# Nanobody variants against a GIY-YIG domain-containing protein

The nanobody covers a surface of strands and flanking helices on a GIY-YIG domain-containing protein from Alphaproteobacteria. Leucines and aromatic residues lie there among charged side chains. All structures, and all gains, losses and ties in binding, are computational estimates rather than measurements.

Target sequence: MPVQAGFVYVIGCADARGYVTYVGWTVDLDRRLARHNAGTGAKSTRGRVWSLLYAERLGDRRAAMSREWNLKRDRALRRRLALAAQGLG

Starting nanobody: EVQLVESGGGVVQPGGSLRLSCAASGFTSSIVMMYWYRQAAGIERELIASIVIGGITRYVDSVKGRFTISRDNSENTMYLQMNSLRAEDTGLYYCASLSAVRGGGGSRFTEYWGQGTLVTVSS

Co-folded model of the target and the binder:
Amino acid sequence: MPVQAGFVYVIGCADARGYVTYVGWTVDLDRRLARHNAGTGAKSTRGRVWSLLYAERLGDRRAAMSREWNLKRDRALRRRLALAAQGLG
Amino acid sequence: EVQLVESGGGVVQPGGSLRLSCAASGFTSSIVMMYWYRQAAGIERELIASIVIGGITRYVDSVKGRFTISRDNSENTMYLQMNSLRAEDTGLYYCASLSAVRGGGGSRFTEYWGQGTLVTVSS
Repeated sequence: MPVQAGFVYVIGCADARGYVTYVGWTVDLDRRLARHNAGTGAKSTRGRVWSLLYAERLGDRRAAMSREWNLKRDRALRRRLALAAQGLG
Repeated sequence: EVQLVESGGGVVQPGGSLRLSCAASGFTSSIVMMYWYRQAAGIERELIASIVIGGITRYVDSVKGRFTISRDNSENTMYLQMNSLRAEDTGLYYCASLSAVRGGGGSRFTEYWGQGTLVTVSS
């Protein structure tokens, strides 16, 4: 059965400069996380281990575009997620 | 197999309160995130609240300040406390989870859905 909707997600990793987050969307969370951890997701992912911090299913394509945009701009949420992942929150 | 079972739905007058529960059973993996979605008649299902690692919660604007999501980790139960209910809150409420399976060098995520519990707010 085809995958109808995907996920908007936030991943994080520890870096020498601090904790880094990245927002994206995908139809396959497992594959996308594996690509980030293999260093093929983005330039900044080389040598890093990414963990899933947040995800939600996209039920409506229009809402999905708005949702990804909002997550990219919600720095307070991403900071809270980063602190929780580090045990500081 | 993991099951999510909602309860607590019913009929209530505007301004009233309801508490929904979502019990996870048959669980053999870690629950990563849990959610409440709702679906009004003729409209696509929408996320209204989520709870993630560290107890961090998110709400859509239309329920913020009126609804509270919480989780009892000792019993794998999630709750939605709904206060100051309005007619537009009427709909089918679903709980959902995103769970990880531990193993190897990577994670596998599985999404589970409940069957829904009906909430009707009418005067």

Numbering is sequential along each chain and follows no antibody scheme. Each step mutates the reference, the best binder so far, and mutations carry forward only when a variant becomes the new reference.

## The central strand and its flanks

Step 1 makes Y35->R in CDR1, where the tyrosine lies against target A55 and E56 and hydrogen-bonds to the A55 backbone. The variant is expected to fall far short of the reference in binding. It has no reliably modelled pose, perhaps because a long cationic side chain is hard to bury against this strand.

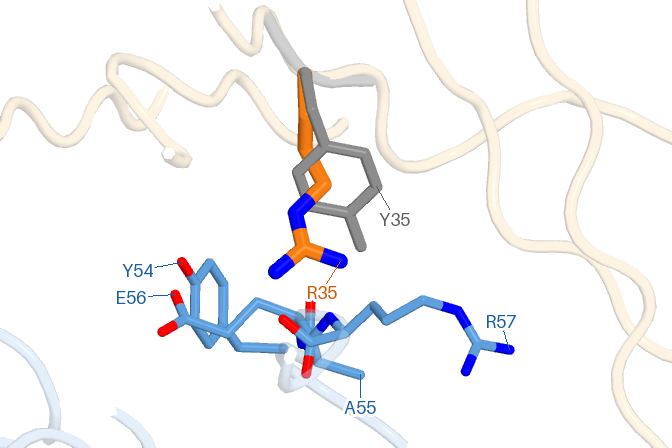
Y35->R overlaid on the reference pose near target Y54, A55, E56 and R57, with the old side chain gray, the new one orange and target residues blue. Only one of the repeated predictions is pictured each time, with dashes for its possible hydrogen bonds; the text goes by what most predictions agree on, which may be fewer bonds.

Step 2, S107->T, changes a CDR3 serine that grazes target D30. On this prediction, binding would be about the same. The threonine makes no lasting contact, suggesting a peripheral position.

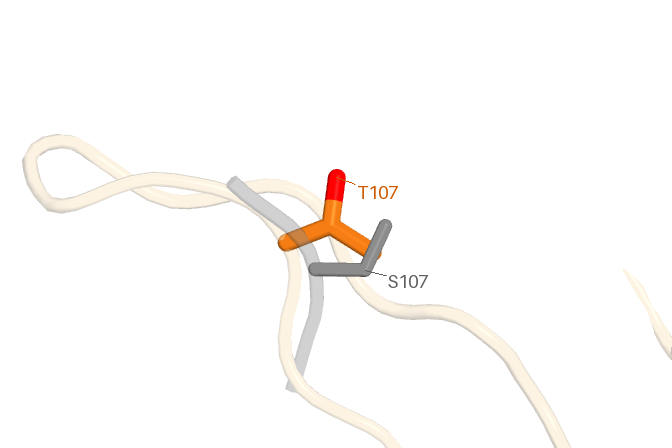
S107->T, with no target residue near enough to draw.

Step 3 combines Y35->G/I53->R/I56->V. Binder Y35 contacts target A55 and E56, while in CDR2, I53 brushes target A84 and I56 rests on target R80 and L81. Predicted affinity increases, and the variant becomes the reference. V56 keeps both helix contacts, G35 and R53 have no steady partners, and binder R58 loses target L77 and a salt bridge to target D74. These contacts do not explain the gain, and no single mutation can be credited.

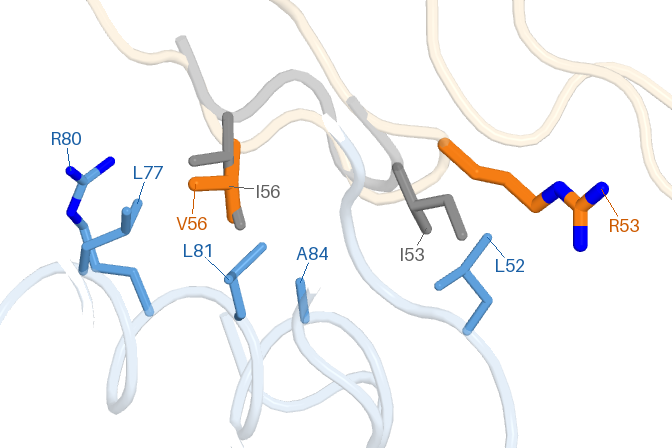
I56->V and I53->R near target L52, L77, R80, L81 and A84.

## CDR3 and the charged residues

In step 4, R108->K alters a residue in slight contact with target D30. The variant is expected to bind about as well as the reference. Lysine keeps the charge and the glancing contact, which probably accounts for the tie.

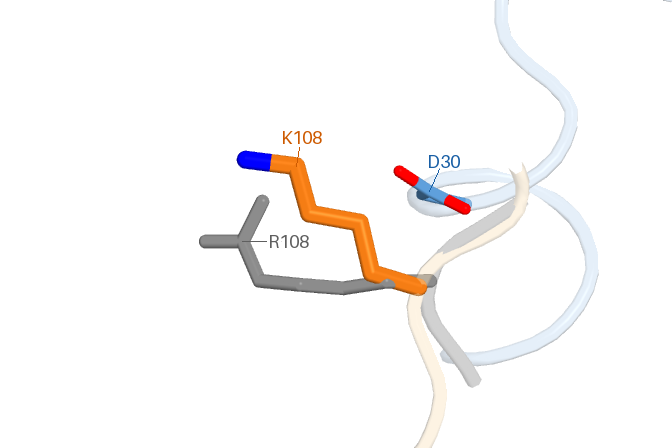
R108->K beside target D30.

Step 5 makes S50->V/L98->F/E111->Q. Binder S50 grazes target Y54, L98 meets target L29, and E111 lies against target F7 while forming a salt bridge with target R57. On this prediction, binding would be weaker. V50 sits more firmly on target Y54, F98 reaches target F7, L29 and A55, and binder W113 meets target R57, but Q111 only skims the glutamate's partners. The lost salt bridge may outweigh the added packing, though its effect is not isolated.

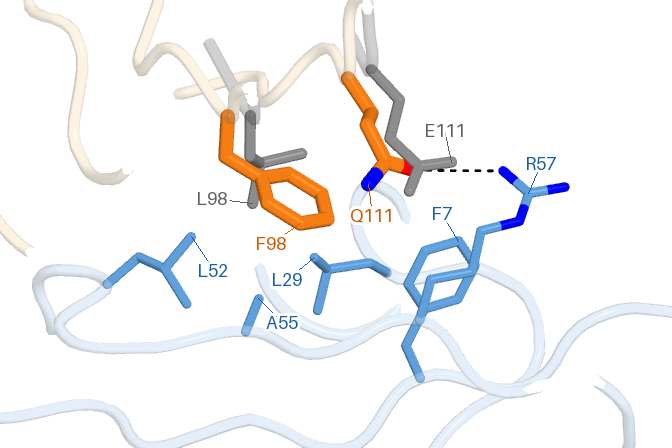
L98->F and E111->Q near target F7, L29, L52, A55 and R57.

Step 6 changes only that partner of target F7 and R57, with E111->Y. Computed affinity drops sharply, and no dependable pose emerges. Together with step 5, this suggests that target R57 favors an acidic neighbor.

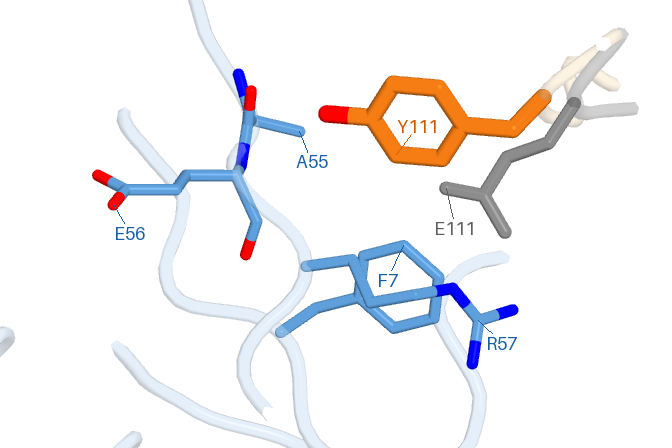
E111->Y overlaid on the reference pose near target F7, A55, E56 and R57.

## CDR2 and the hydrophobic patches

Step 7, V52->T, replaces a valine lying against target Y54 and L81. The variant is expected to surpass the reference in binding, and replaces it. T52 only lightly touches target L53, Y54 and L81, and binder E44 now approaches the like-charged target D60. A similarly sized polar group may suit this spot, but the contacts offer no clear reason.

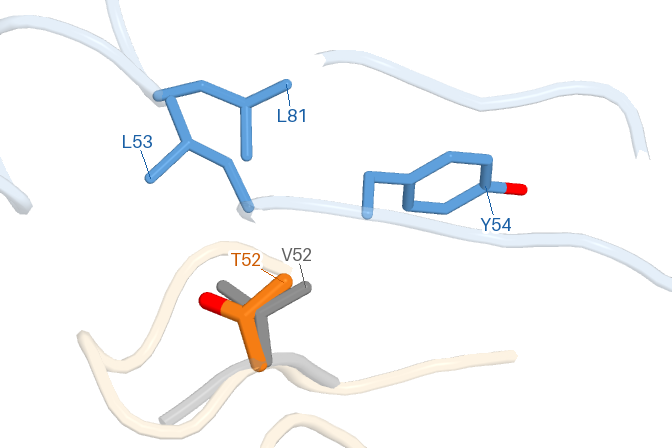
V52->T near target L53, Y54 and L81.

Step 8 makes T57->Q, where the threonine hydrogen-bonds to target R80 through both backbone and side chain. Binding is predicted to be essentially unchanged. Only the backbone bond remains, so the other appears dispensable.

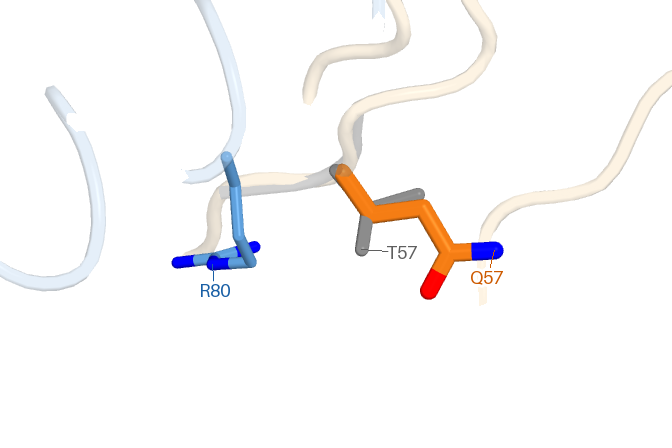
T57->Q beside target R80.

Step 9 combines M33->W/V56->M/L98->Y. Binder M33 covers target Y54 and A55, V56 meets target R80 and L81, and L98 touches target L29. Modelled affinity falls far below that of the reference, and the binder cannot be placed with confidence. All three side chains grow, so crowding is plausible, but its source is unresolved.

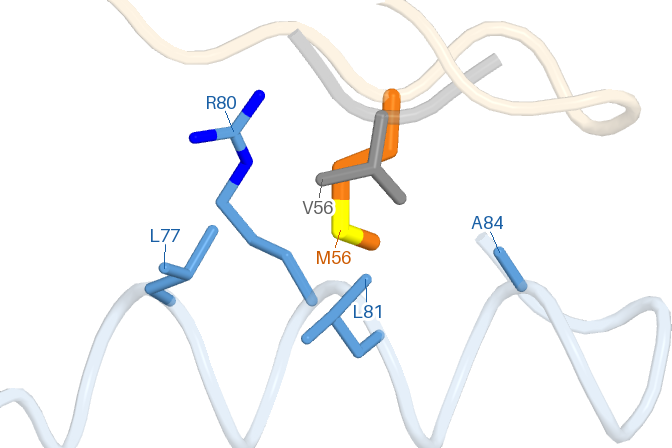
V56->M overlaid on the reference pose near target L77, R80, L81 and A84.

Step 10, T57->S, returns to the threonine with two hydrogen bonds to target R80. The variant is expected to bind less well than the reference. Serine keeps only the backbone bond, but so does the tolerated glutamine, so serine's smaller size may be the cause.

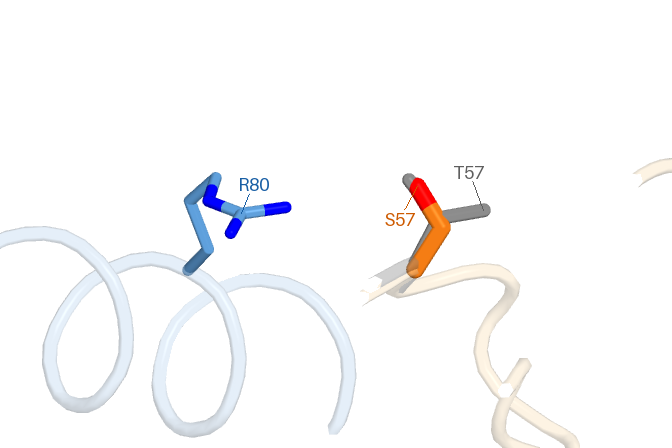
T57->S beside target R80.

Step 11 makes S50->V/V56->Y/F109->V. Binder S50 grazes target Y54, V56 rests on target R80 and L81, and F109 nestles among target L29, L33 and L52, its backbone bonded to target D30. On this prediction, binding would be much weaker. The pose shifts: V50 skims target Y54 and E56, Y56 meets target L77, and V109 keeps the backbone bond but, of the leucines, only L29. Binder M33 loses target Y54, and T57 its backbone bond to target R80. Losing the ring at 109 and adding one at 56 could both contribute.

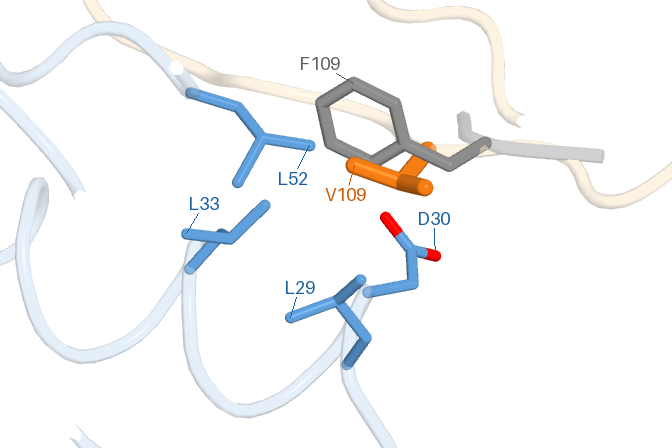
F109->V near target L29, D30, L33 and L52.

In step 12, G54->S adds a side chain where the binder just reaches target A84. Predicted affinity decreases. Serine sits more closely against A84, so the loop may need glycine's small size or flexibility more than extra contact.

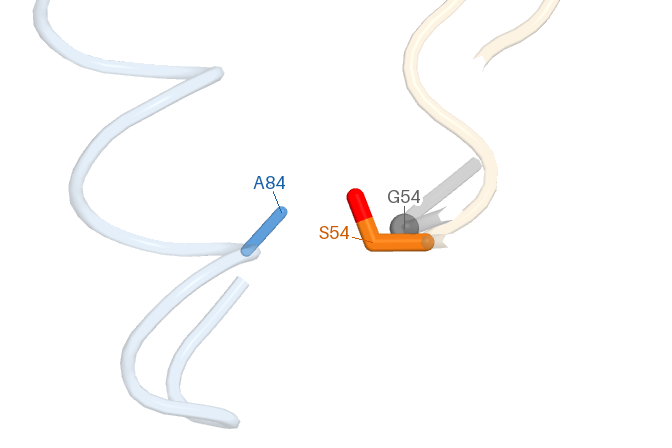
G54->S beside target A84.

Step 13, S50->G, removes a side chain that lightly touches target Y54. The variant is expected to bind far more weakly than the reference, and lacks a credible pose. So slight a contact does not explain this; the serine may instead support the shape of CDR2.

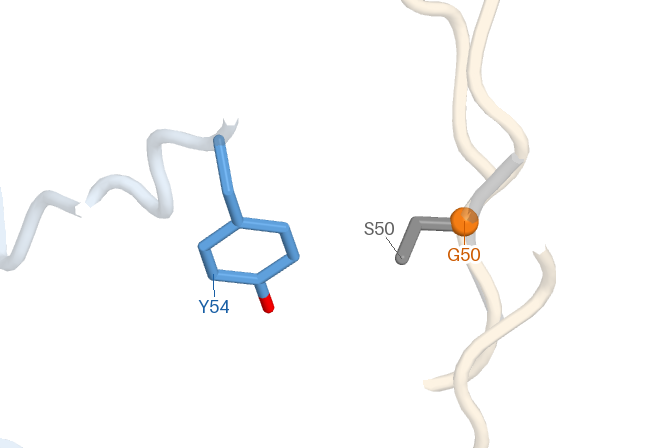
S50->G overlaid on the reference pose beside target Y54.

Step 14 makes S50->I/V56->L/F109->V, at residues that respectively face target Y54, the R80 and L81 pair, and the leucines around D30. On this prediction, binding would weaken greatly. I50 presses on target Y54, L56 adds target L77, and binder V32, L98 and W113 gain strand contacts. However, V109 loses target L33, and binder T57 its backbone bond to target R80. F109->V, shared with step 11, is a plausible cause, although both steps also alter positions 50 and 56.

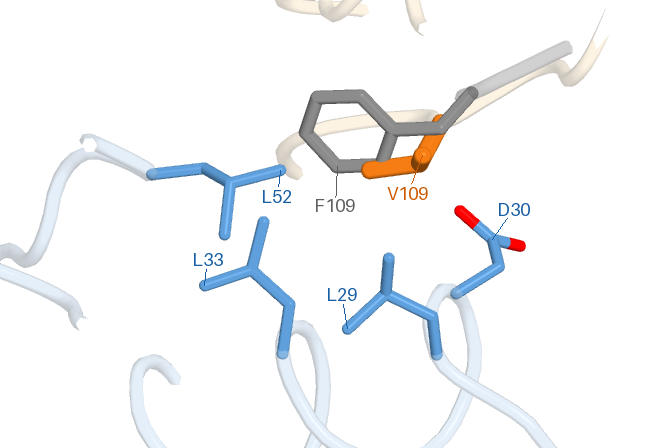
F109->V among target L29, D30, L33 and L52.

## The CDR3 face and the helical edge

Step 15 applies L98->Y alone, at the leucine touching target L29. Computed affinity rises, and this variant becomes the reference. Y98 lies on target A55, binder A100 gains target L52, and F109 gains target F7 and D30 while leaving L33. Binder E44 moves away from target D60, and E111 loses packing against target R57 but keeps the salt bridge. Tyrosine may reseat CDR3 favorably, which suggests that the loss in step 9 arises from the other mutations or their combination with it.

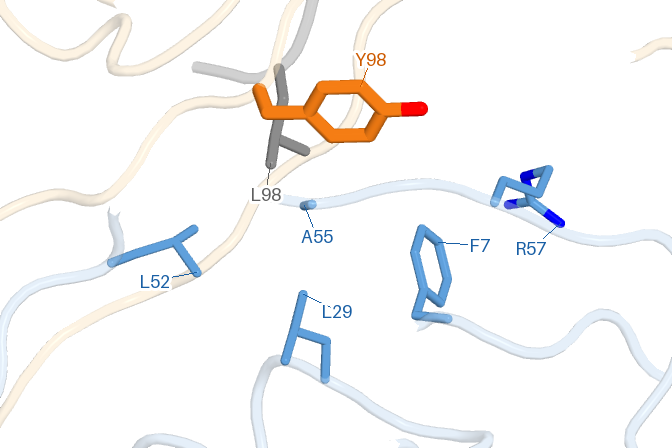
L98->Y near target F7, L29, L52, A55 and R57.

Step 16, G54->Y, replaces the glycine that now grazes target A84 and L88. The variant is expected to fall short of the reference in binding. The ring lies against target A84 and A85, but as with serine, added contact apparently cannot compensate for losing glycine.

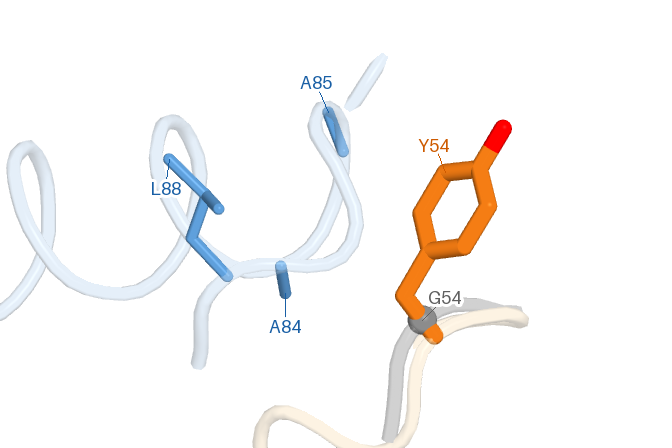
G54->Y near target A84, A85 and L88.

Step 17 makes T57->S in the current reference, where the threonine bonds to target R80 through its backbone alone. On this prediction, binding would be far weaker. That bond persists, so the contacts leave the loss unexplained; serine may hold the local backbone less firmly.

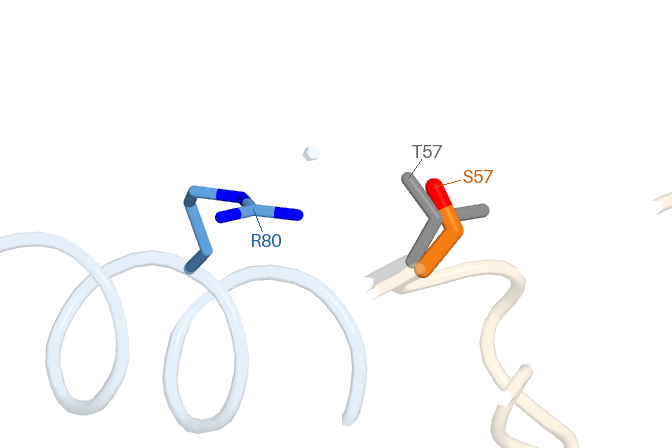
T57->S next to target R80.

Step 18, F109->W, enlarges a residue that contacts target F7, L29, D30, L52 and A55. Modelled affinity decreases steeply. Tryptophan keeps target L52 and the backbone bond to D30, and reaches L33, but gives up the other packing. Binder A100 loses target L52, while R108 gains a salt bridge to target D30. The larger ring probably fits poorly where phenylalanine sits.

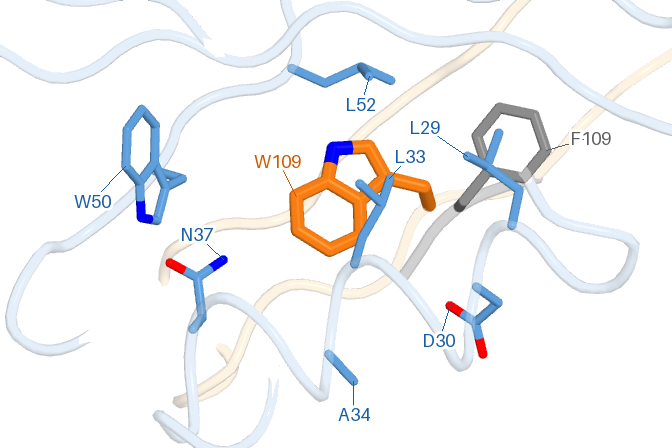
F109->W near target L29, D30, L33, A34, N37, W50 and L52.

Step 19 combines Y98->R/F109->L/E111->R. Binder Y98 rests on target A55, F109 fills the patch around target L29 and L52, and E111 pairs with target R57. The variant is expected to trail the reference in binding by a wide margin. No trustworthy pose results, plausibly because two rings are lost and positive charge is introduced near target R57.

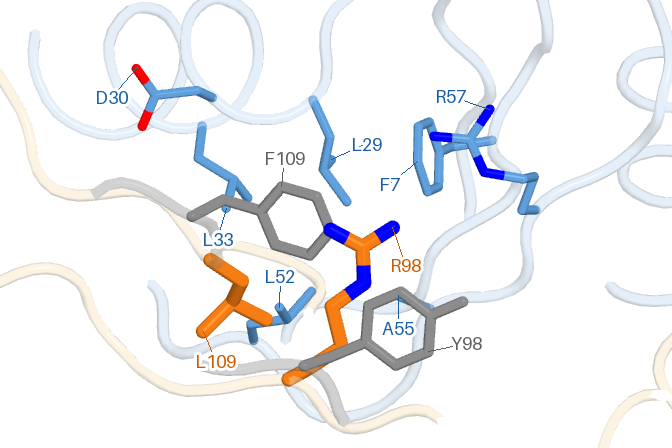
F109->L and Y98->R overlaid on the reference pose near target F7, L29, D30, L33, L52, A55 and R57.

## The interface as a whole

The best design is the step 15 variant, carrying Y35->G/V52->T/I53->R/I56->V/L98->Y. It is predicted to bind far better than the start, with a confidently modelled interface.

Final sequence: EVQLVESGGGVVQPGGSLRLSCAASGFTSSIVMMGWYRQAAGIERELIASITRGGVTRYVDSVKGRFTISRDNSENTMYLQMNSLRAEDTGLYYCASYSAVRGGGGSRFTEYWGQGTLVTVSS

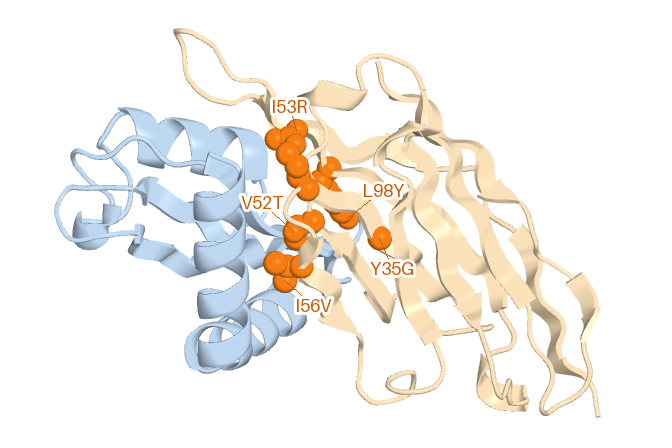
The final complex, with the target pale blue, the binder pale orange and side chains that differ from the start as orange spheres.

In CDR3, the predictions favor phenylalanine at 109 on the hydrophobic patch of target F7, L29, L52 and A55, tyrosine at 98 beside it, and glutamate at 111 opposite target R57. Binder M33, Y37, L47 and R58 cover the target strand from Y54 to R57, although none is varied alone. In CDR2, they favor compact residues: serine at 50, threonine at 52, glycine at 54 and, on evidence from combined mutations only, valine at 56 against target R80 and L81. Threonine suits position 57, where glutamine is also tolerated.

The predictions disfavor arginine at binder position 35, glycine at 50, serine at 57, added side chains at 54, a larger or smaller residue at 109, and loss of the acid at 111. Conservative changes at 107 and 108 matter little, and additional contacts alone do not ensure stronger predicted binding.